# Mutating a nanobody against a TusA family sulfurtransferase

The target is a TusA family sulfurtransferase from Glaesserella sp.: MEYQLDLSDYRCPLPVLMTKRALHSLMPGERLSVIVRHDVSLNDFALLCEKIGARLLQSECLNNGKWTLQFELQAVSSD

The starting binder is a nanobody: QVQLQESGGGLVQAGGSLRLSCTVSGRTFNAVFTGWFRQAAGKGREFVAAMDVGDGSTYHTDSVKGRFTISKDSAKNTMYLQMNSLKPEDTAVYYCAHIGLHIIGGRLSFYMNWGQGTQVTVSS

This is the structural model for those sequences.
């Protein structure tokens, strides 16, 4: 299942924290599309993915100067 | 519905300590973060610290890391901000906040609930 989340009204550090919490609300294999301000650090989202076992599938700049980031929550390793 | 009440603010000398409290009352809702924001005169409200309600992880903005500690007492429905080594730059109105998450169909949304604020003034 794919979910949508608009965080374009929030400034650092909330978009990364909120994305983390949103991904924790999903089941493995589910996807989340997040809209953020153009001035976020994409590296911070990449680090988040490594920490929680998610993958950044796609990043796309929108006409209005925002990003759409698509995440997929991976299966959690037992070790 | 949800009511947040801050306390513990006041005037303190630089280098001093204060502990802020935030008590939740009224209708319960499923918060996913609880935390503190502050607003200095003439500036916007900025993030200070938060706790993830689910796993207890804490986050602090860089300027307060190592000096401020967020904690909670679930038996009292109370969240705390311990502020040590206070600086004049920490002077602000401090607000506690509860951040909720709703899922409606395929859309997630975060909602903010704010307290009334408590003044912290740090003199040199």
């Amino acid at each position: 299942m794919e979910y949508q989340l608009d965080l374009s009204d929030y400034r650092c550090p909330l978009p990364v924290l909120m994305t983390k919490r949103a991904l924790h609300s999903l089941m493995p294999g589910e996807r989340l599309s997040v809209i953020v301000r153009h001035d976020v650090s994409l590296n911070d989202f990449a680090l988040l993915c490594e920490k929680i076992g998610a993958r950044l599938l796609q990043s796309e700049c929108l006409n209005n100067g925002k990003w759409t980031l698509q995440f997929e929550l991976q299966a959690v390793s037992s070790d | 519905q949800v009511q947040l009440q801050e306390s513990g603010g006041g005037l303190v000398q630089a280098g001093g300590s204060l502990r802020l409290s935030c008590t939740v009352s009224g209708r319960t809702f499923n918060a996913v973060f609880t935390g503190w924001f502050r607003q200095a005169a003439g500036k916007g409200r900025e993030f200070v610290a938060a706790m993830d309600v689910g796993d207890g992880s804490t986050y602090h903005t860089d300027s307060v890391k190592g000096r401020f500690t967020i904690s909670k007492d679930s038996a009292k429905n109370t969240m705390y901000l311990q502020m040590n080594s206070l600086k004049p730059e920490d002077t602000a109105v401090y607000y506690c906040a509860h951040i909720g998450l709703h899922i409606i169909g395929g859309r997630l949304s975060f909602y903010m609930n704010w307290g009334q604020g408590t003044q912290v003034t740090v003199s040199s």

The site on the target spans helical residues P13, L14, L17, M18, K20, R21, A22 and S25, strand residues E2, Y3, Q4, L5 and L32, and loop residues L7, Y10 and L26. Numbering is sequential along each chain, without an antibody scheme.

Structures and binding effects here are computed, so experiments might show something different. Each trial mutates the incumbent, the best design so far, and only an improvement is carried forward.

## Trial 1: I99V and R107A

Problem. In the binder's CDR3, I99 grazes target M18 and R107 grazes target Q4. Do I99V and R107A weaken the interaction?

Solution. Yes, the predicted interaction weakens. Both smaller residues keep the same faint contacts, which leaves the loss unexplained.

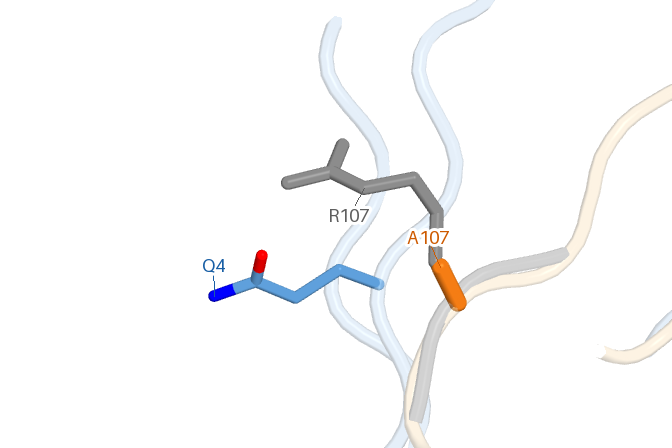
R107A beside target Q4, with the old side chain gray, the new one orange and target residues blue. Throughout, dashed lines are the polar contacts of just the one model drawn; a bond that most other predictions lack is treated as absent in the text.

## Trial 2: F33G and G100S

Problem. F33 in CDR1 rests against target L17 and R21, while G100 in CDR3 has no lasting contact. Do F33G and G100S compromise binding relative to the incumbent?

Solution. No, predicted binding matches it, so the incumbent stays. Neither new residue engages the target. However, binder D52 meets target L17, and both D52 and binder D55 form salt bridges with target K20, perhaps offsetting the lost ring.

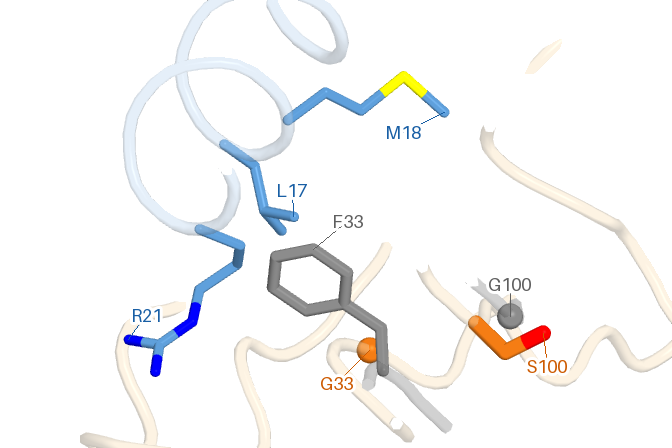
F33G and G100S, with target L17, M18 and R21.

## Trial 3: L108F and F110D

Problem. In CDR3, L108 contacts target Y3, L5 and A22 and makes a backbone hydrogen bond with Q4. F110 lies against target L5, L7 and M18. Do L108F and F110D strengthen binding?

Solution. No, modelled binding gets weaker. F108 keeps the old contacts and adds target L26 and L32, but D110 leaves its hydrophobic partners to hydrogen-bond with target Y10. Uncovering that nonpolar patch probably outweighs the gains.

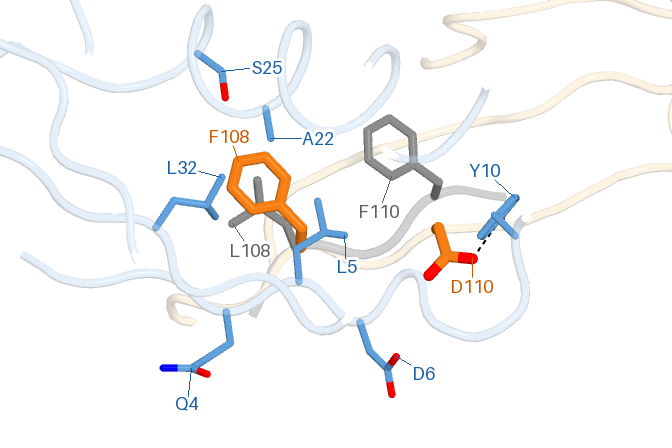
L108F and F110D, with target L5, Y10, A22 and L32.

## Trial 4: Y59I and L108E

Problem. Y59 in CDR2 touches target L17 and hydrogen-bonds to K20, while binder L108 covers target Y3, L5 and A22. Do Y59I and L108E compromise recognition?

Solution. Yes, predicted recognition suffers. I59 reaches only target P13. E108 gains a hydrogen bond to target S25 but loses L5. Either the missing tyrosine or a carboxylate in nonpolar surroundings could be responsible.

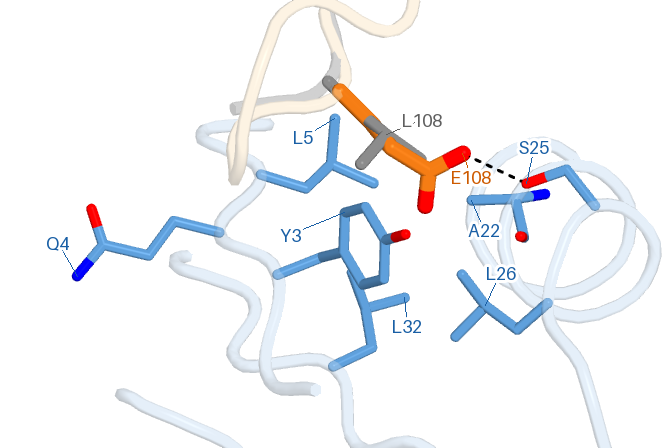
L108E among target Y3, L5, A22 and S25.

## Trial 5: S57D and F110L

Problem. S57 in CDR2 has no regular partner, and binder F110 covers target L5, L7 and M18. How do S57D and F110L affect binding?

Solution. Negatively, and the predicted loss is large. D57 forms salt bridges with target K20 and K51. L110 touches target Y10 and M18 but loses L5 and L7, suggesting that hydrophobicity without the ring's shape is insufficient.

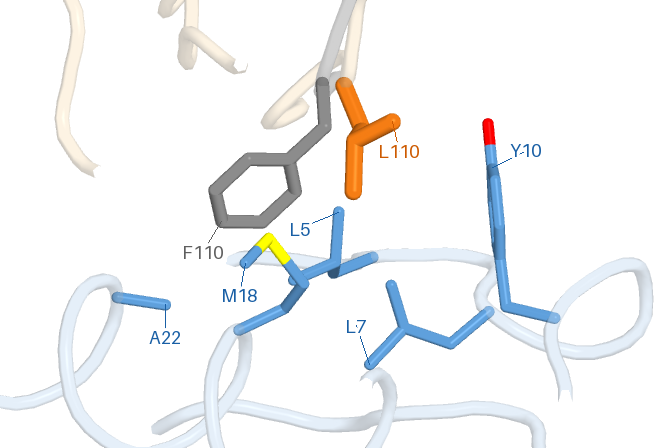
F110L with target L5, L7, Y10 and M18.

## Trial 6: D55S and I99F

Problem. D55 in CDR2 brushes target K20, and binder I99 brushes target M18. Do D55S and I99F weaken the interaction?

Solution. Yes, the computed interaction is far weaker. S55 loses touch with the target, while F99 settles against M18. Removing an acid near a lysine may hurt, as may crowding by the ring, but the contacts hardly explain so large a drop.

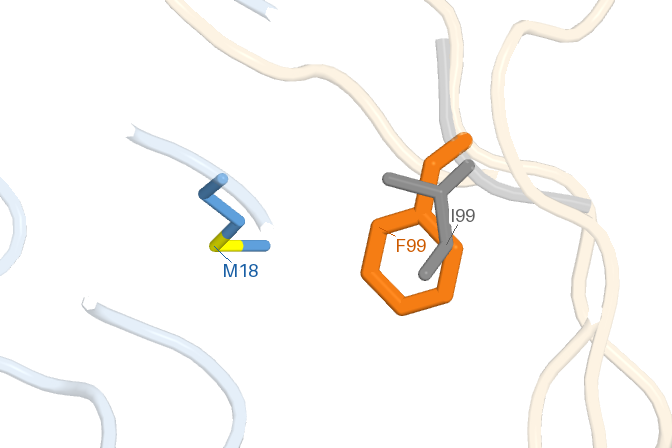
I99F beside target M18.

## Trial 7: G105F and R107S

Problem. In CDR3, G105 skims target Y3 and R107 skims target Q4. Do G105F and R107S compromise binding relative to the incumbent?

Solution. No, predicted binding is level and the incumbent stays. F105 rests on target M1, and S107 grazes Y3 and Q4. These peripheral contacts seem to matter little.

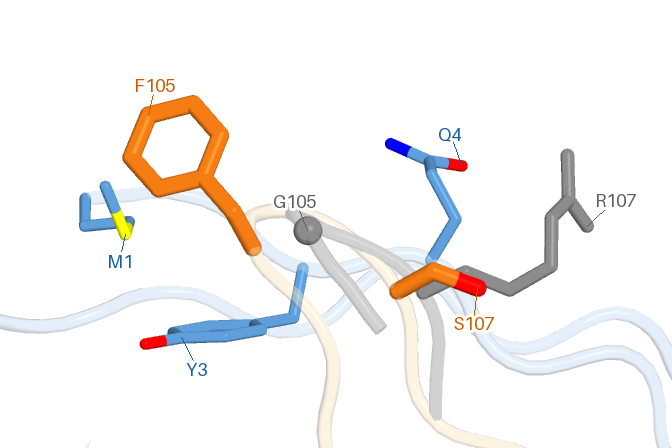
G105F and R107S near target M1, Y3 and Q4.

## Trial 8: L101P and G106A

Problem. In CDR3, L101 lightly touches target S25, and G106 shares a backbone hydrogen bond with target Q4. Do L101P and G106A strengthen binding?

Solution. No, predicted binding is far weaker, and the binder cannot be placed reliably. Proline restricts the backbone and may distort the loop, though the two mutations cannot be separated.

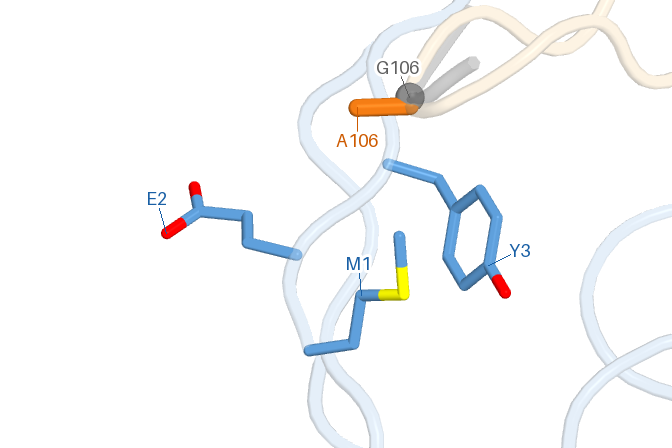
G106A with target M1, E2 and Y3.

## Trial 9: T28A and G106R

Problem. T28 in CDR1 makes no sustained contact, and binder G106 bonds to the backbone of target Q4. Do T28A and G106R compromise recognition?

Solution. No, predicted recognition improves, and this design becomes the incumbent. R106 keeps the backbone bond and adds contacts with target M1 and Y3, while A28 remains unengaged. The long arginine side chain is the likelier contributor, and glycine is evidently dispensable here.

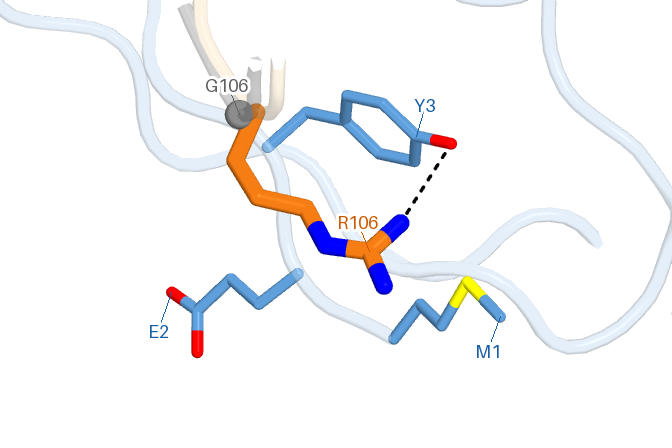
G106R beside target M1, E2 and Y3.

## Trial 10: G54F and L108I

Problem. G54 in CDR2 lacks a partner. Binder L108 now touches target Y3 and A22 and bonds to the Q4 backbone. How do G54F and L108I affect binding?

Solution. Positively, by prediction, and both mutations join the incumbent. F54 lies against target R21, and I108 adds target L5 to its predecessor's contacts. Salt bridges also form from binder D52 to target K20 and binder D55 to target R21. An aromatic face suits arginine, but either mutation may drive the gain.

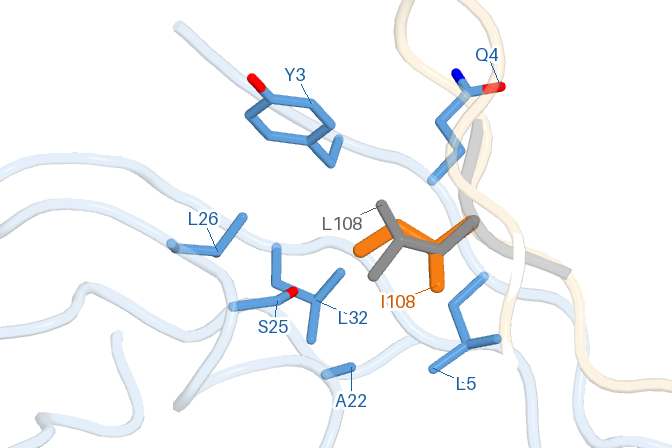
L108I among target Y3, Q4, L5 and A22.

## Trial 11: T34M and H102L

Problem. Neither T34 in CDR1 nor H102 in CDR3 consistently touches the target. Do T34M and H102L weaken the interaction?

Solution. No, the modelled interaction is essentially unaffected, and the incumbent stays. Neither replacement engages the target, which probably explains the tie.

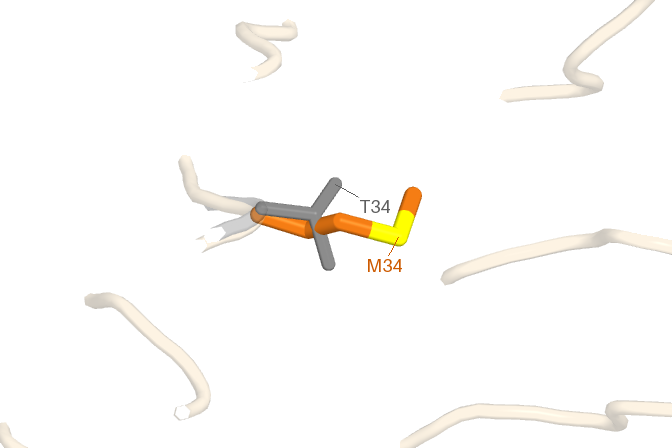
T34M, with no target residue close enough to draw.

## Trial 12: F33I, D52E and F110Q

Problem. Binder F33 contacts target L17, M18 and R21. D52 in CDR2 pairs with target K20 and R21, and binder F110 covers target L5, L7 and M18. Do F33I, D52E and F110Q compromise binding relative to the incumbent?

Solution. Yes, predicted binding falls sharply. I33 and E52 both lose target R21. Q110 hydrogen-bonds to the target's D6 backbone and touches Y10 and M18, but abandons L5 and L7. Losses on both the basic and hydrophobic patches probably add up.

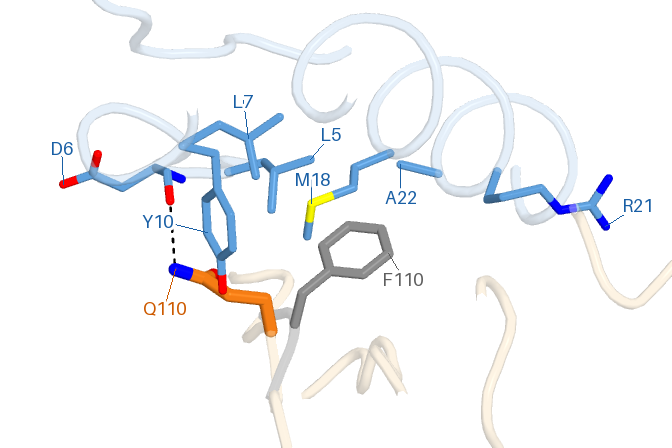
F110Q with target L5, D6, L7, Y10 and M18.

## Trial 13: L101W and I108Y

Problem. Binder L101 now leans on target R21, and binder I108 on target Y3, L5 and A22. Do L101W and I108Y strengthen binding?

Solution. No, computed binding stays about the same, so neither is kept. W101 adds target A22, while Y108 adds L26, L32 and a hydrogen bond to S25. The gains may be cancelled as binder D52 loses target K20 and binder I103 loses target Y3.

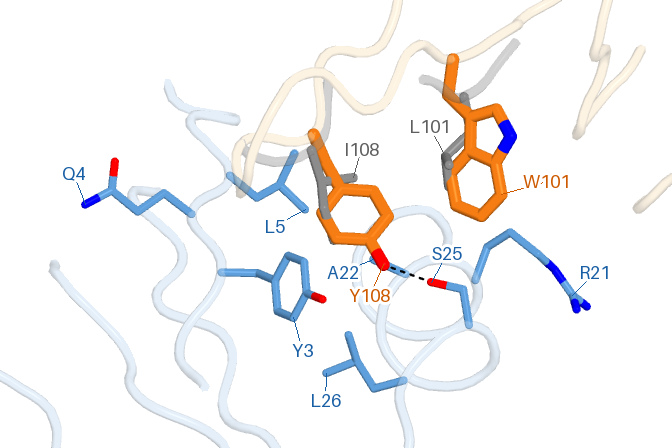
L101W and I108Y, with target R21, A22, S25 and L26.

## Trial 14: F54R and I108A

Problem. Binder F54 rests on target R21, and binder I108 spans target Y3, L5 and A22. Do F54R and I108A compromise recognition?

Solution. Yes, recognition is predicted to decline. R54 puts a positive charge beside target R21, and binder D52 and D55 lose their bridges to K20. A108 keeps only target L5 and the Q4 backbone bond. Repulsion and an underfilled pocket are both plausible causes.

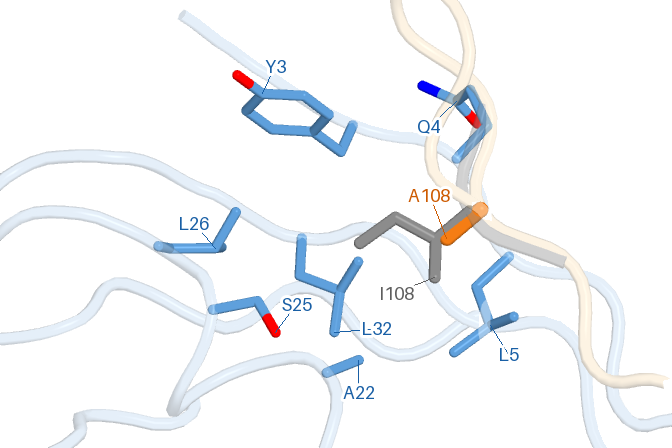
I108A among target Y3, Q4, L5 and A22.

## Trial 15: F33Y, Y111D and M112F

Problem. Binder F33 contacts target L17, M18 and R21. In CDR3, Y111 has no stable contact and M112 grazes target Y10. How do F33Y, Y111D and M112F affect binding?

Solution. Positively, in the prediction, making this the new incumbent. Y33 gives up target M18 but keeps L17 and R21, adding a hydrogen bond to the L17 backbone. F112 settles against target Y10 and M18, while D111 stays unengaged. The new hydroxyl and the new ring may both help.

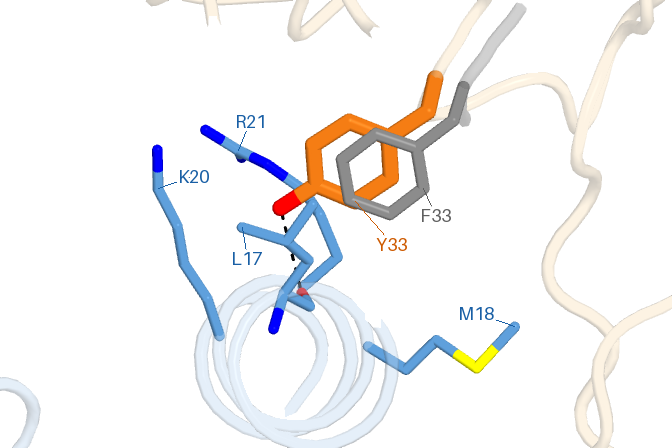
F33Y beside target L17, M18, K20 and R21.

## Trial 16: I103L and F110S

Problem. I103 in CDR3 touches target Y3, and binder F110 covers target L5, L7 and M18. Do I103L and F110S weaken the interaction?

Solution. Yes, the modelled interaction weakens. L103 keeps target Y3. S110 hydrogen-bonds to target Y10 and retains M18, but loses L5 and L7, making it the likelier cause.

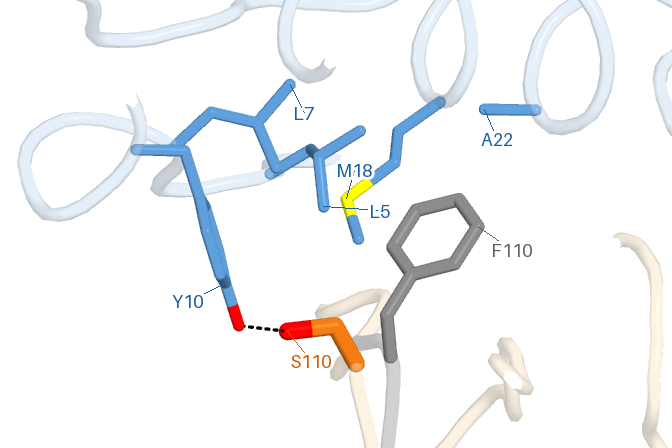
F110S with target L5, L7, Y10 and M18.

## Trial 17: F54V, Y59R and I108F

Problem. Binder F54 meets target R21, binder Y59 meets target L17 and K20, and binder I108 meets target Y3, L5 and A22. Do F54V, Y59R and I108F compromise binding relative to the incumbent?

Solution. No, predicted binding matches the incumbent, which stays. V54 still touches target R21. R59 contacts target P13 and L17, while binder S57 takes over hydrogen bonding to K20. F108 extends to target S25, L26 and L32. Preserved coverage may explain the tie.

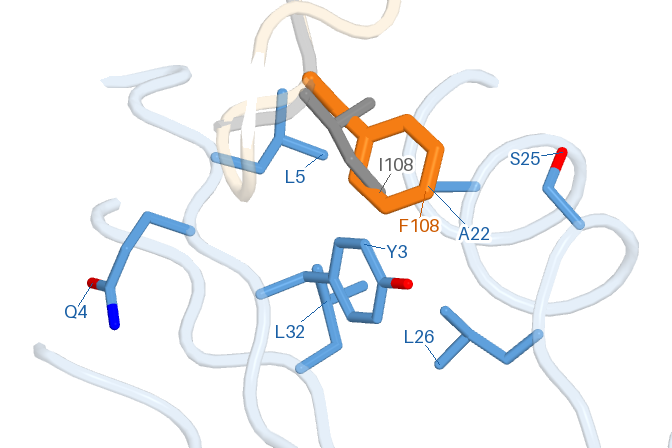
I108F among target Y3, L5, A22, S25, L26 and L32.

## Trial 18: R106H and F110D

Problem. Binder R106 bonds to the backbone of target Q4, and binder F110 covers target L5, L7 and M18. Do R106H and F110D strengthen binding?

Solution. No, binding is predicted to weaken. H106 keeps its bond, touches target M1 and hydrogen-bonds to the E2 backbone. D110 trades target L5 and L7 for Y10, and binder F112 loses M18. The lost hydrophobic contact probably dominates.

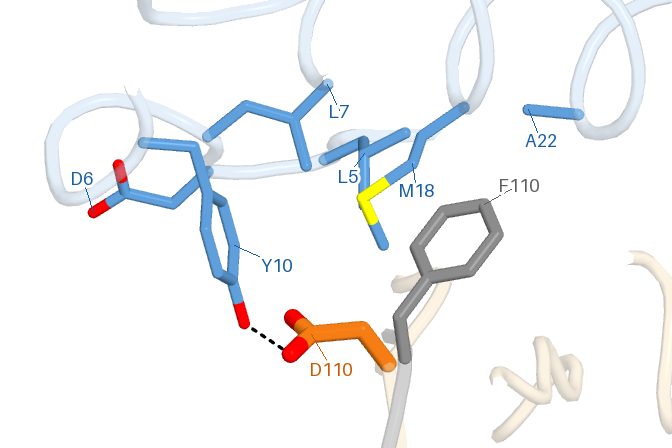
F110D with target L5, L7, Y10 and M18.

## Trial 19: V32P, D52F and F110N

Problem. V32 in CDR1 touches target R21, binder D52 pairs with target K20 and R21, and binder F110 covers target L5, L7 and M18. Do V32P, D52F and F110N compromise recognition?

Solution. Yes, predicted recognition is severely compromised. P32 keeps target R21. F52 touches target K20 and H24 but cannot form salt bridges, and N110 retains only M18. Binder F54 and D55 also lose target R21, so damage to both patches is the likely reason.

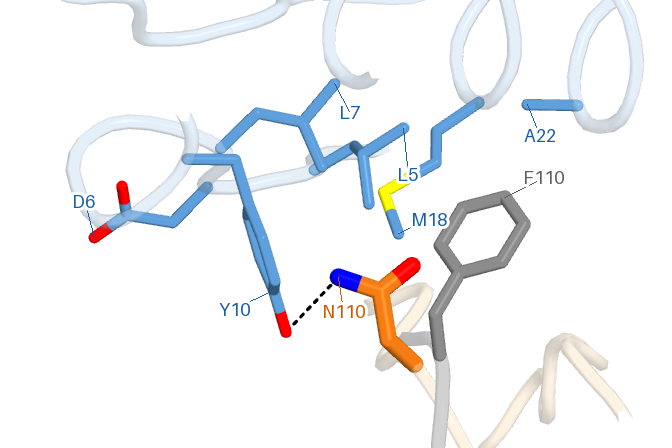
F110N with target L5, L7, Y10 and M18.

## The final design

The best design comes from trial 15 and carries T28A, F33Y, G54F, G106R, L108I, Y111D and M112F. It is predicted to bind far better than the start, with a confidently modelled interface.

Its sequence is: QVQLQESGGGLVQAGGSLRLSCTVSGRAFNAVYTGWFRQAAGKGREFVAAMDVFDGSTYHTDSVKGRFTISKDSAKNTMYLQMNSLKPEDTAVYYCAHIGLHIIGRRISFDFNWGQGTQVTVSS

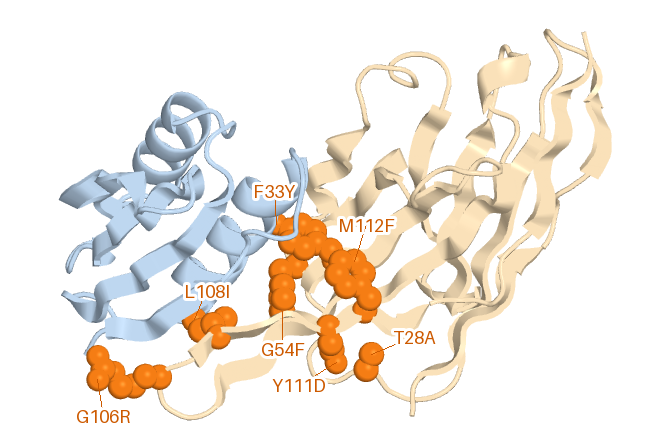
The final complex, with the target pale blue, the binder pale orange and side chains that differ from the start as orange spheres.

## What this target wants

The predictions favor hydrophobic coverage by CDR3, above all phenylalanine at binder position 110, over target L5, L7 and M18. Every replacement loses L5 and L7 and appears in a poorer design, although none is tested alone. Position 108 suits a sizeable side chain against target Y3, L5 and A22: isoleucine serves, and aromatic rings appear tolerated. The backbones of binder residues 106 and 108 hydrogen-bond to target Q4, with binder I103 on target Y3 and binder F112 on target Y10 and M18.

Around target K20 and R21, the predictions favor acids at binder positions 52 and 55, a nonpolar residue at 54 and tyrosine at 33. Binder Y59 and framework residues F37 and F47 complete the cover over target P13, L14 and L17.

Judging from these combined mutations, avoid polar or smaller residues at binder position 110, alanine or glutamate at 108, positive charge at 54, proline at 101, and replacing I99 or the two acids. New polar bonds do not appear to repay lost hydrophobic packing.